# Substitutions in a minibinder against a DUF4926 domain-containing protein

The target was a DUF4926 domain-containing protein from Rhodospirillales.

Target sequence: MQVVYVYQGGRDQALEGEVLELFPGARTLAATPGMQGMTEVTLEFPGGPVPDAVDRLRAMPRIVDAAPGSLGEGA

Starting binder: MERYIRALEEMLRTGRLVPLEIWRIANRLDMFIEGGGRLSGEERREFRRAIIHILERVSPRSVAYEALKEMIEILA

In silico complex, binder last:
């Protein structure tokens, strides 16, 4: 299962670490700078679905938005 | 870029707009142009049309709104 979230500002590995501590077993697949000075992060949950992950991410003060990773990106 | 055009059009067709996915598409288009990519005139018009329609439907507070406003200027 993949989830994407964005936060304001350039890459902040401390914030990304806080997210990983909230979700044991999750790992960061990518962190990419984006428009409006935000950073896009893709999380993977190899243990399967975490049903409230998106809602919990959206509740964090620094996190602007989160969604299931559904954007199909092929080579 | 075609698949991103189609994704925006599908969201408009179904009414299931996902602001973060819209933001991600805008970001990919921005990266494409910044990297020297070129859109055909038709592709440019299709993106502008979709973006304008989406801007009519998303909240100004959504993550997508300002990114789409910027993209409109880039595609002008």

All structures were computer models, and their effects on binding were predicted rather than measured.

## Round 1: positions 20 and 67

Binder leucine 20 was changed to phenylalanine and alanine 67 to serine. Leu20, in helix 2, had rested on the target's strand residues Val4, Val6, Asp65, Ala66 and Ala67, while binder Ala67, in helix 4, had touched target Met35.

The pair scored far below the starting design. No reliable binding arrangement emerged. Crowding by the ring or added polarity beside Met35 might have been responsible.

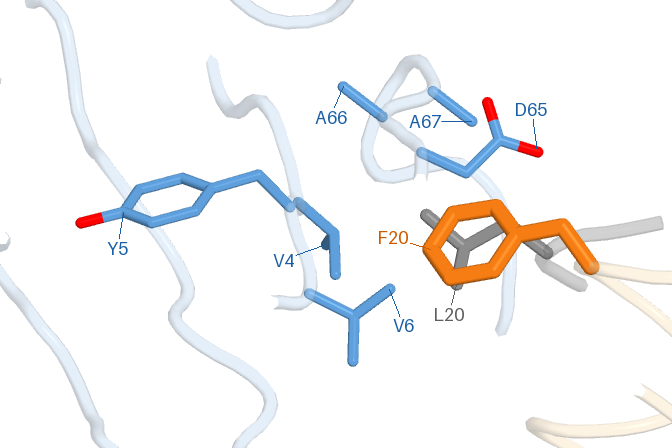
Leucine 20 to phenylalanine near target Val4, Val6 and Asp65 to Ala67, with the old side chain gray, the new orange and target residues blue. These views use one predicted model apiece and draw its polar contacts as dashes; the text counts only contacts that most of the models share.

## Round 2: position 27

Asparagine 27, in helix 2, was changed to aspartate. It had lain against target Gly34 and Met35, hydrogen bonding to the Met35 backbone.

Predicted to be advantageous, this variant became the running best. Aspartate preserved those interactions, but brought a like charge near target Glu40, and binder Met71 slipped off target Met35. These contacts did not explain the gain.

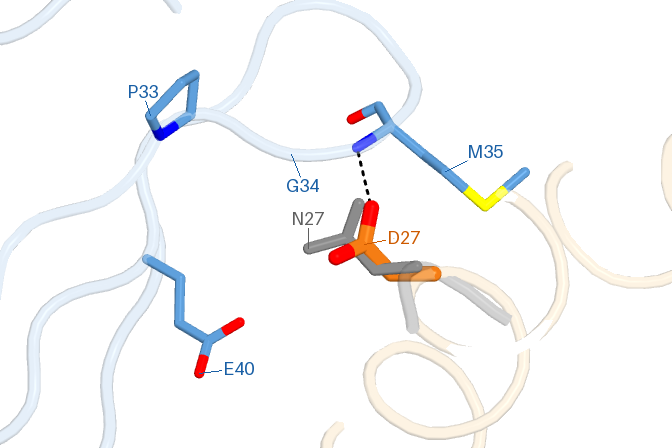
Asparagine 27 to aspartate, with target Gly34, Met35 and Glu40.

## Round 3: positions 4 and 24

This round changed tyrosine 4 to methionine and arginine 24 to leucine. Tyr4, in helix 1, had no stable target contact in the running best; Arg24, in helix 2, touched target Val4 and formed a salt bridge with Glu40.

The variant scored below the running best. Met4 made no lasting contact, and Leu24 still met target Val4 and Glu40. The missing salt bridge was the likelier cause, though neither substitution was tested alone.

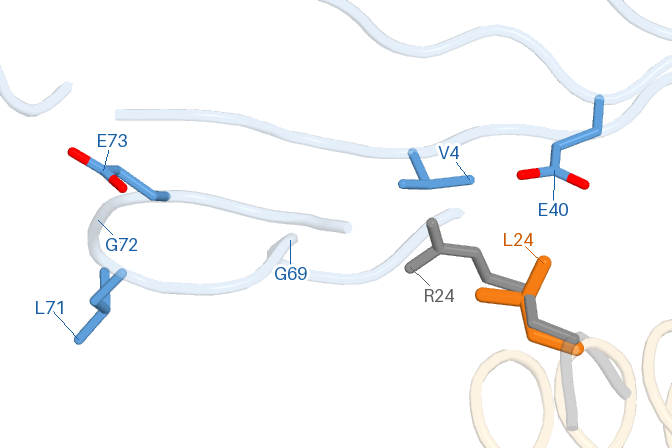
Arginine 24 to leucine, with target Val4, Glu40, Leu71 and Glu73.

## Round 4: position 23

Tryptophan 23 was changed to leucine. From helix 2, its rings had covered target Val6, Gly34, Met35, Met38 and Glu40.

The substitution was predicted to be severely damaging, and the complex could not be modelled with confidence. Leucine was probably too small to cover this broad, largely nonpolar patch.

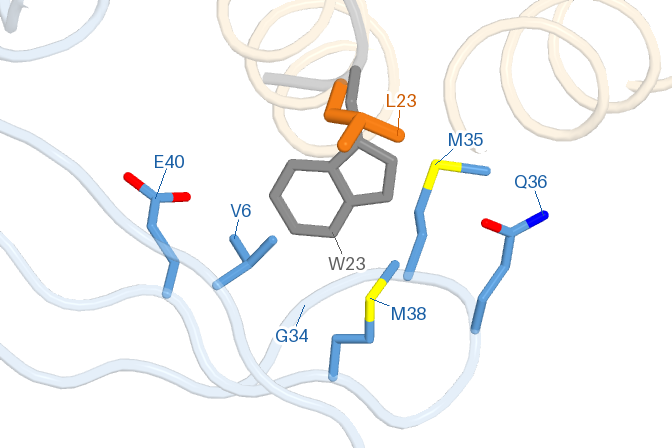
Tryptophan 23 to leucine, overlaid on the earlier pose, with target Val6, Met35, Met38 and Glu40.

## Round 5: positions 4 and 20

Tyrosine 4, lacking a steady partner, was changed to tryptophan, and leucine 20, seated on the target's strands, to proline.

Together they scored far below the running best, leaving the binder's placement uncertain. Proline was the stronger suspect, since it offers less packing surface and constrains the backbone, but Trp4 could have contributed.

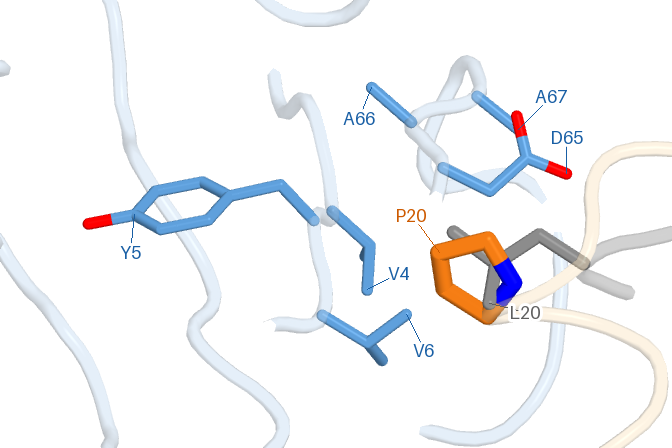
Leucine 20 to proline, overlaid on the earlier pose, with target Val4, Val6 and Asp65 to Ala67.

## Round 6: positions 30 and 42

Aspartate 30 was changed to asparagine and glutamate 42 to arginine. Asp30, in helix 2, had touched target Met35; Glu42, in helix 3, had no persistent target contact.

This design scored above the running best and replaced it. Asn30 stayed on target Met35, binder Met71 returned to it, and Arg42 found no partner. A neutral amide may have suited the methionine better, or reduced negative charge may have suited the acidic target; the substitutions were not separated.

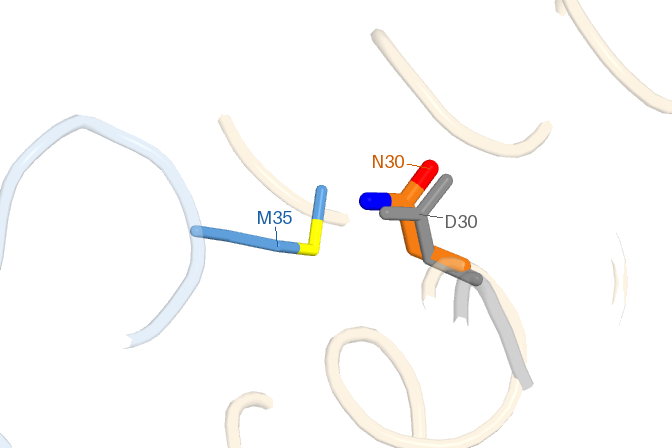
Aspartate 30 to asparagine, with target Met35.

## Round 7: positions 19 and 66

Proline 19 was changed to arginine and glutamate 66 to threonine. Pro19, in helix 2, had only grazed target Asp65, and Glu66, in helix 4, had brushed Gln36.

The prediction was strongly damaging, with no dependable model of the complex. Such marginal contacts did not account for it, although Pro19 may have helped position the neighboring Leu20.

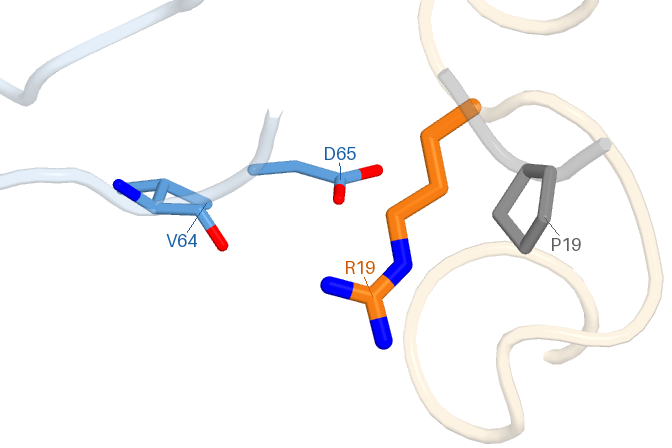
Proline 19 to arginine, with target Val64 and Asp65.

## Round 8: positions 23 and 30

Tryptophan 23, which spanned the patch around target Val6 and Met38, was changed to phenylalanine, and asparagine 30, beside target Met35, to leucine.

The result scored far below the running best. Phe23 touched target Met35, Gln36 and Met38 but lost Val6, Gly34 and Glu40. Leu30 kept its contact with Met35, while binder Met71 lost its own. As in round 4, a smaller residue at 23 seemed inadequate, though Leu30 may have shared responsibility.

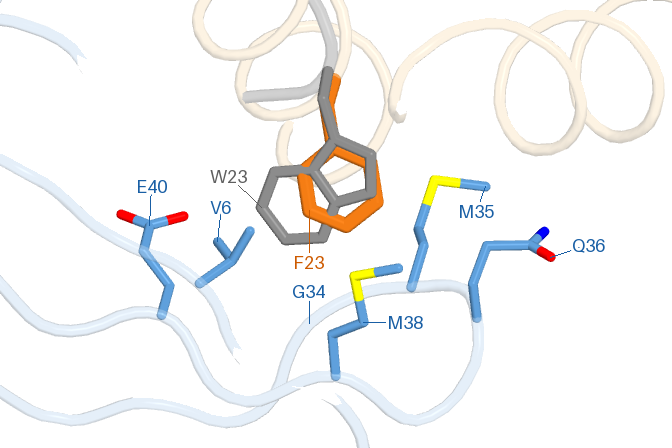
Tryptophan 23 to phenylalanine, with target Val6, Met35, Gln36 and Met38.

## Round 9: position 71

Binder methionine 71, which leaned on target Met35 from helix 4, was changed to glycine.

This was predicted to be damaging. Glycine made no stable target contact, so the cost probably reflected lost nonpolar packing, perhaps compounded by glycine's tendency to loosen helices.

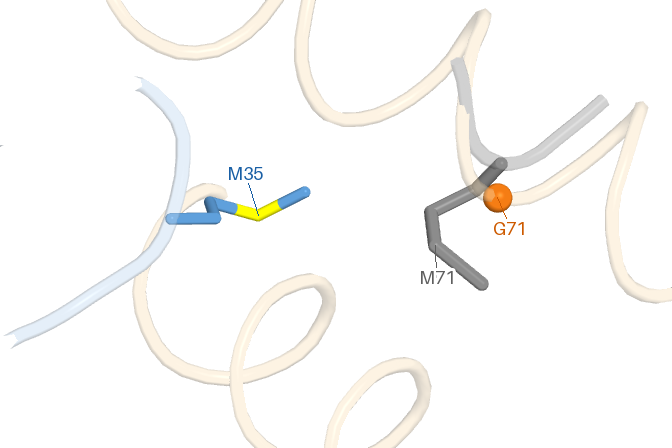
Methionine 71 to glycine, with target Met35.

## Round 10: positions 20 and 67

Binder leucine 20, on the target's strands, was changed to isoleucine, and binder alanine 67, against target Met35, to valine.

The pair scored below the running best. Ile20 kept leucine's partners, added target Tyr5 and made a backbone hydrogen bond to Asp65; Val67 additionally reached target Gln36. However, binder Asp27 lost target Gly34. Either β-branched side chain might have shifted the fit, and more contacts did not mean a better prediction.

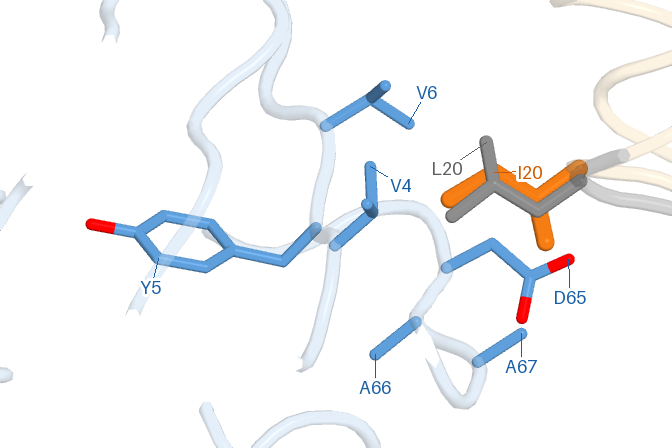
Leucine 20 to isoleucine, with target Val4 to Val6 and Asp65 to Ala67.

## Round 11: position 27

Aspartate 27 was changed to isoleucine. It had touched target Gly34 and Met35 and hydrogen bonded to the latter's backbone, close to Glu40.

The substitution was predicted to be highly damaging. Ile27 retained the packing but not the hydrogen bond, and binder Asn30 and Met71 both left target Met35. That bond, shared by asparagine and aspartate, apparently mattered more than relieving repulsion from Glu40.

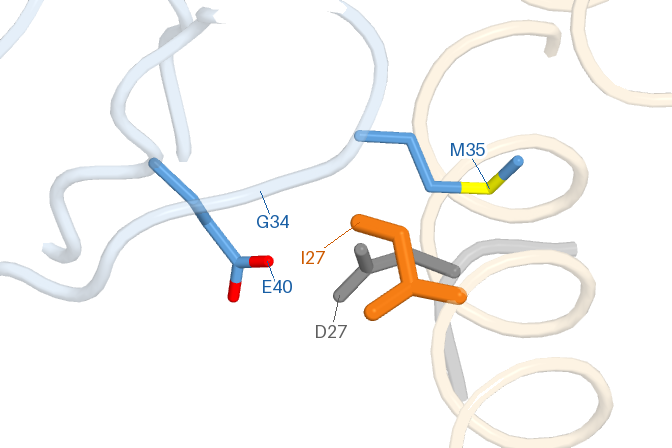
Aspartate 27 to isoleucine, with target Gly34, Met35 and Glu40.

## Round 12: position 28

Arginine 28, in helix 2, was changed to glutamine. It had formed salt bridges with target Glu40 and Glu73.

Glutamine scored below arginine. It held no steady target contact, suggesting that these glutamates called for a long, positively charged partner.

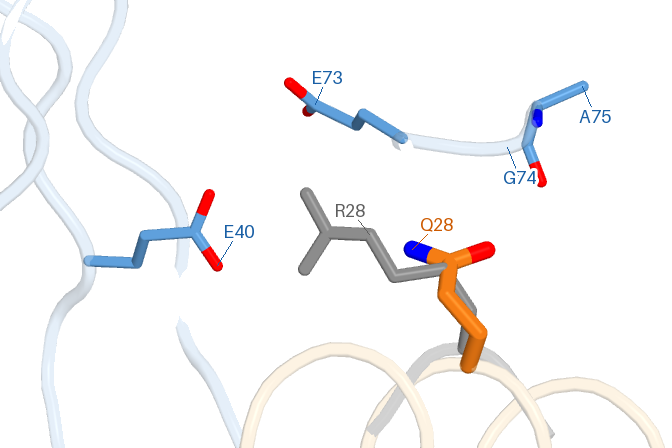
Arginine 28 to glutamine, with target Glu40 and Glu73.

## Round 13: positions 43 and 51

Glutamate 43 was changed to glutamine and isoleucine 51 to methionine. Both lay in helix 3, without lasting target contacts.

The combination was predicted to be advantageous and became the running best. Neither new residue engaged the target, so any benefit was presumably indirect, through overall charge or the binder's own packing.

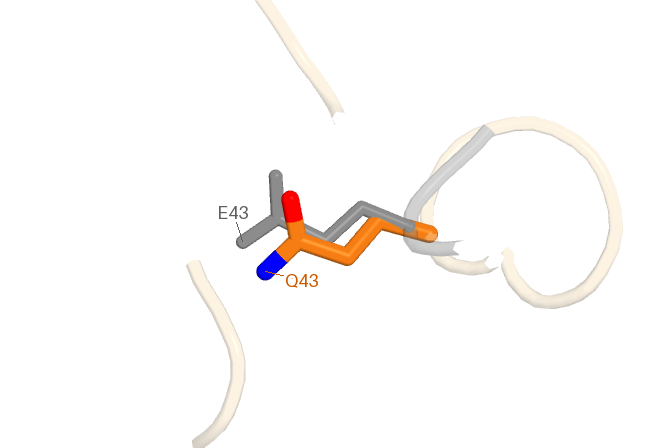
Glutamate 43 to glutamine, with no target residue close enough to draw.

## Round 14: position 29

Leucine 29, in helix 2 but without a regular target partner, was changed to valine.

Valine was predicted to be tolerated, and the running best stood. It also stayed off the target, which probably explained the similar outcome.

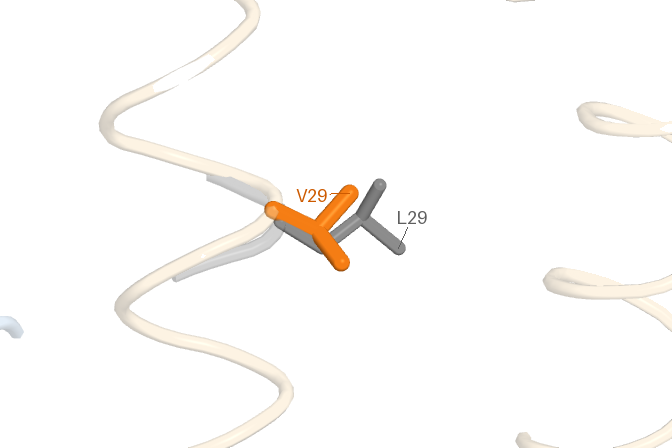
Leucine 29 to valine, with no target residue in range.

## Round 15: position 34

Binder glutamate 34, a helix 2 residue with no sustained target contact, was changed to glutamine.

The variant scored about level with the running best and was not kept. Gln34 remained unengaged, though binder Tyr4 met target Leu71. Removing a negative charge thus did not help everywhere.

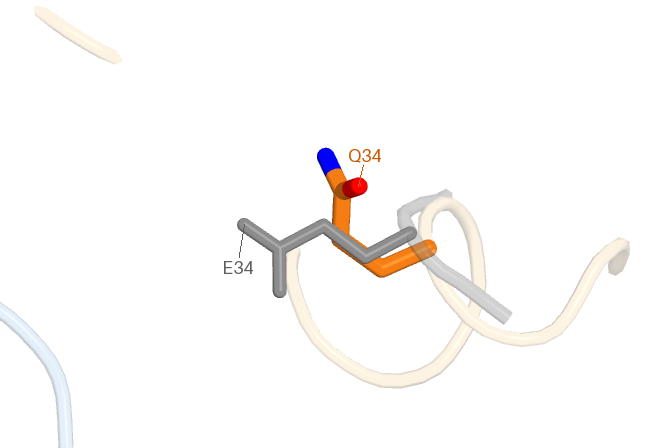
Glutamate 34 to glutamine, with no target residue nearby.

## Round 16: positions 9 and 35

Binder glutamate 9, in helix 1, was changed to leucine, and glycine 35, in helix 2, to asparagine. Neither had consistently touched the target.

Both together were predicted to be tolerated, without displacing the running best. The new residues stayed outside the interface, and a contact between binder Met11 and target Leu71 brought no evident benefit.

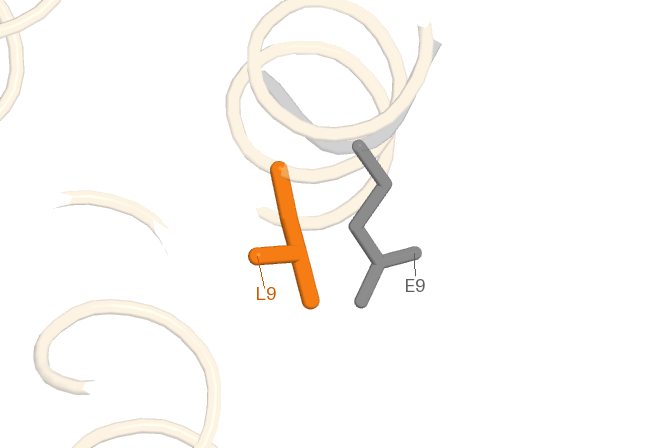
Glutamate 9 to leucine, with the old binder overlaid on the new pose and no target residue in range.

## Round 17: position 20

Leucine 20, packed against target Val4, Val6 and Asp65 to Ala67, was changed to phenylalanine, this time alone.

It scored far below the running best. Phe20 kept those partners and added target Tyr5, but binder Arg24 lost its packing on target Val4 and Glu40, and Ile25 lost target Leu71. The bulky ring probably displaced helix 2, which could also explain round 1.

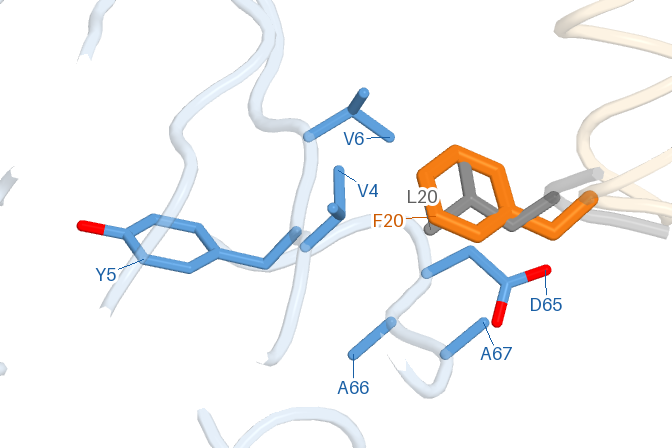
Leucine 20 to phenylalanine, with target Val4 to Val6 and Asp65 to Ala67.

## Round 18: positions 24 and 66

Arginine 24 was changed to tyrosine and glutamate 66 to glutamine. Arg24 had touched target Val4, Glu40 and Leu71, forming salt bridges with Glu40 and Glu73; Glu66 had skimmed target Gln36.

The pair was predicted to be damaging. Tyr24 retained only target Leu71, which gained binder Leu20 as a neighbor but lost Ile25. Gln66 still skimmed Gln36. As in round 3, lost charge pairing was the likely, though not isolated, cause.

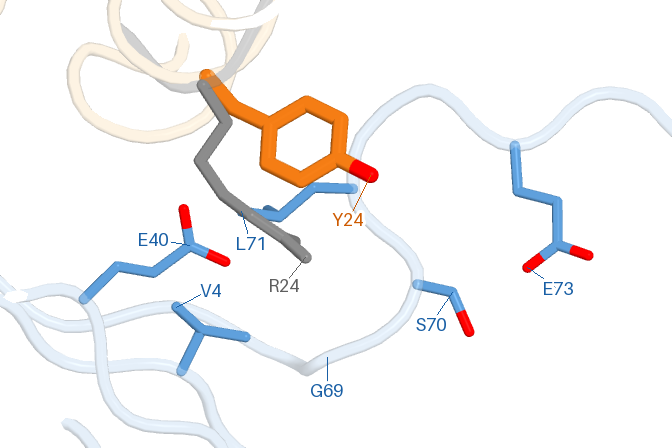
Arginine 24 to tyrosine, with target Val4, Glu40, Leu71 and Glu73.

## The final design and what the target favored

The best design, from round 13, scored far above the start and had a confidently predicted interface. It carried asparagine 27 to aspartate, aspartate 30 to asparagine, glutamate 42 to arginine, glutamate 43 to glutamine and isoleucine 51 to methionine.

Final binder: MERYIRALEEMLRTGRLVPLEIWRIADRLNMFIEGGGRLSGRQRREFRRAMIHILERVSPRSVAYEALKEMIEILA

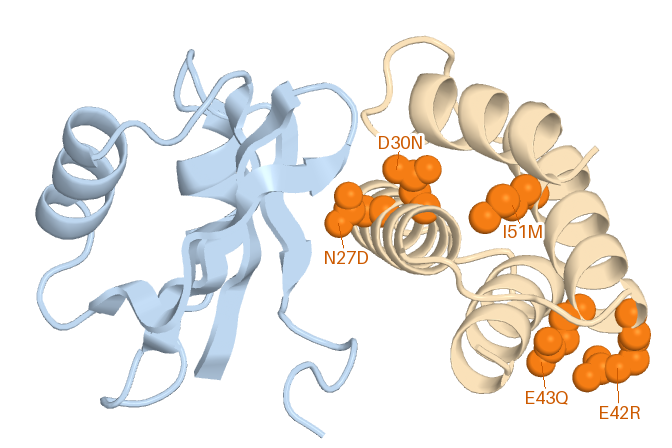
The final complex, with the target pale blue, the binder pale orange and substituted side chains as orange spheres.

The predictions favored an interface carried by helix 2: leucine at 20 on the target's strands, tryptophan at 23 across target Val6, Met35 and Met38, and arginines at 24 and 28 facing target Glu40 and Glu73. Position 27 favored a small polar residue, preferably aspartate, bonding to the target's Met35 backbone. Binder Asn30, Ala67, Glu70 and Met71 surrounded that methionine. Binder Ile25 on target Leu71, and Val63 on target Met38, Val64 and Asp65, completed the interface but were never varied.

The predictions disfavored an aromatic ring at 20, smaller residues at 23, isoleucine at 27, neutral replacements at 28 and glycine at 71. On the evidence of paired substitutions only, they also weighed against proline or isoleucine at 20, losing the charge at 24, and replacing Pro19 and Glu66 together.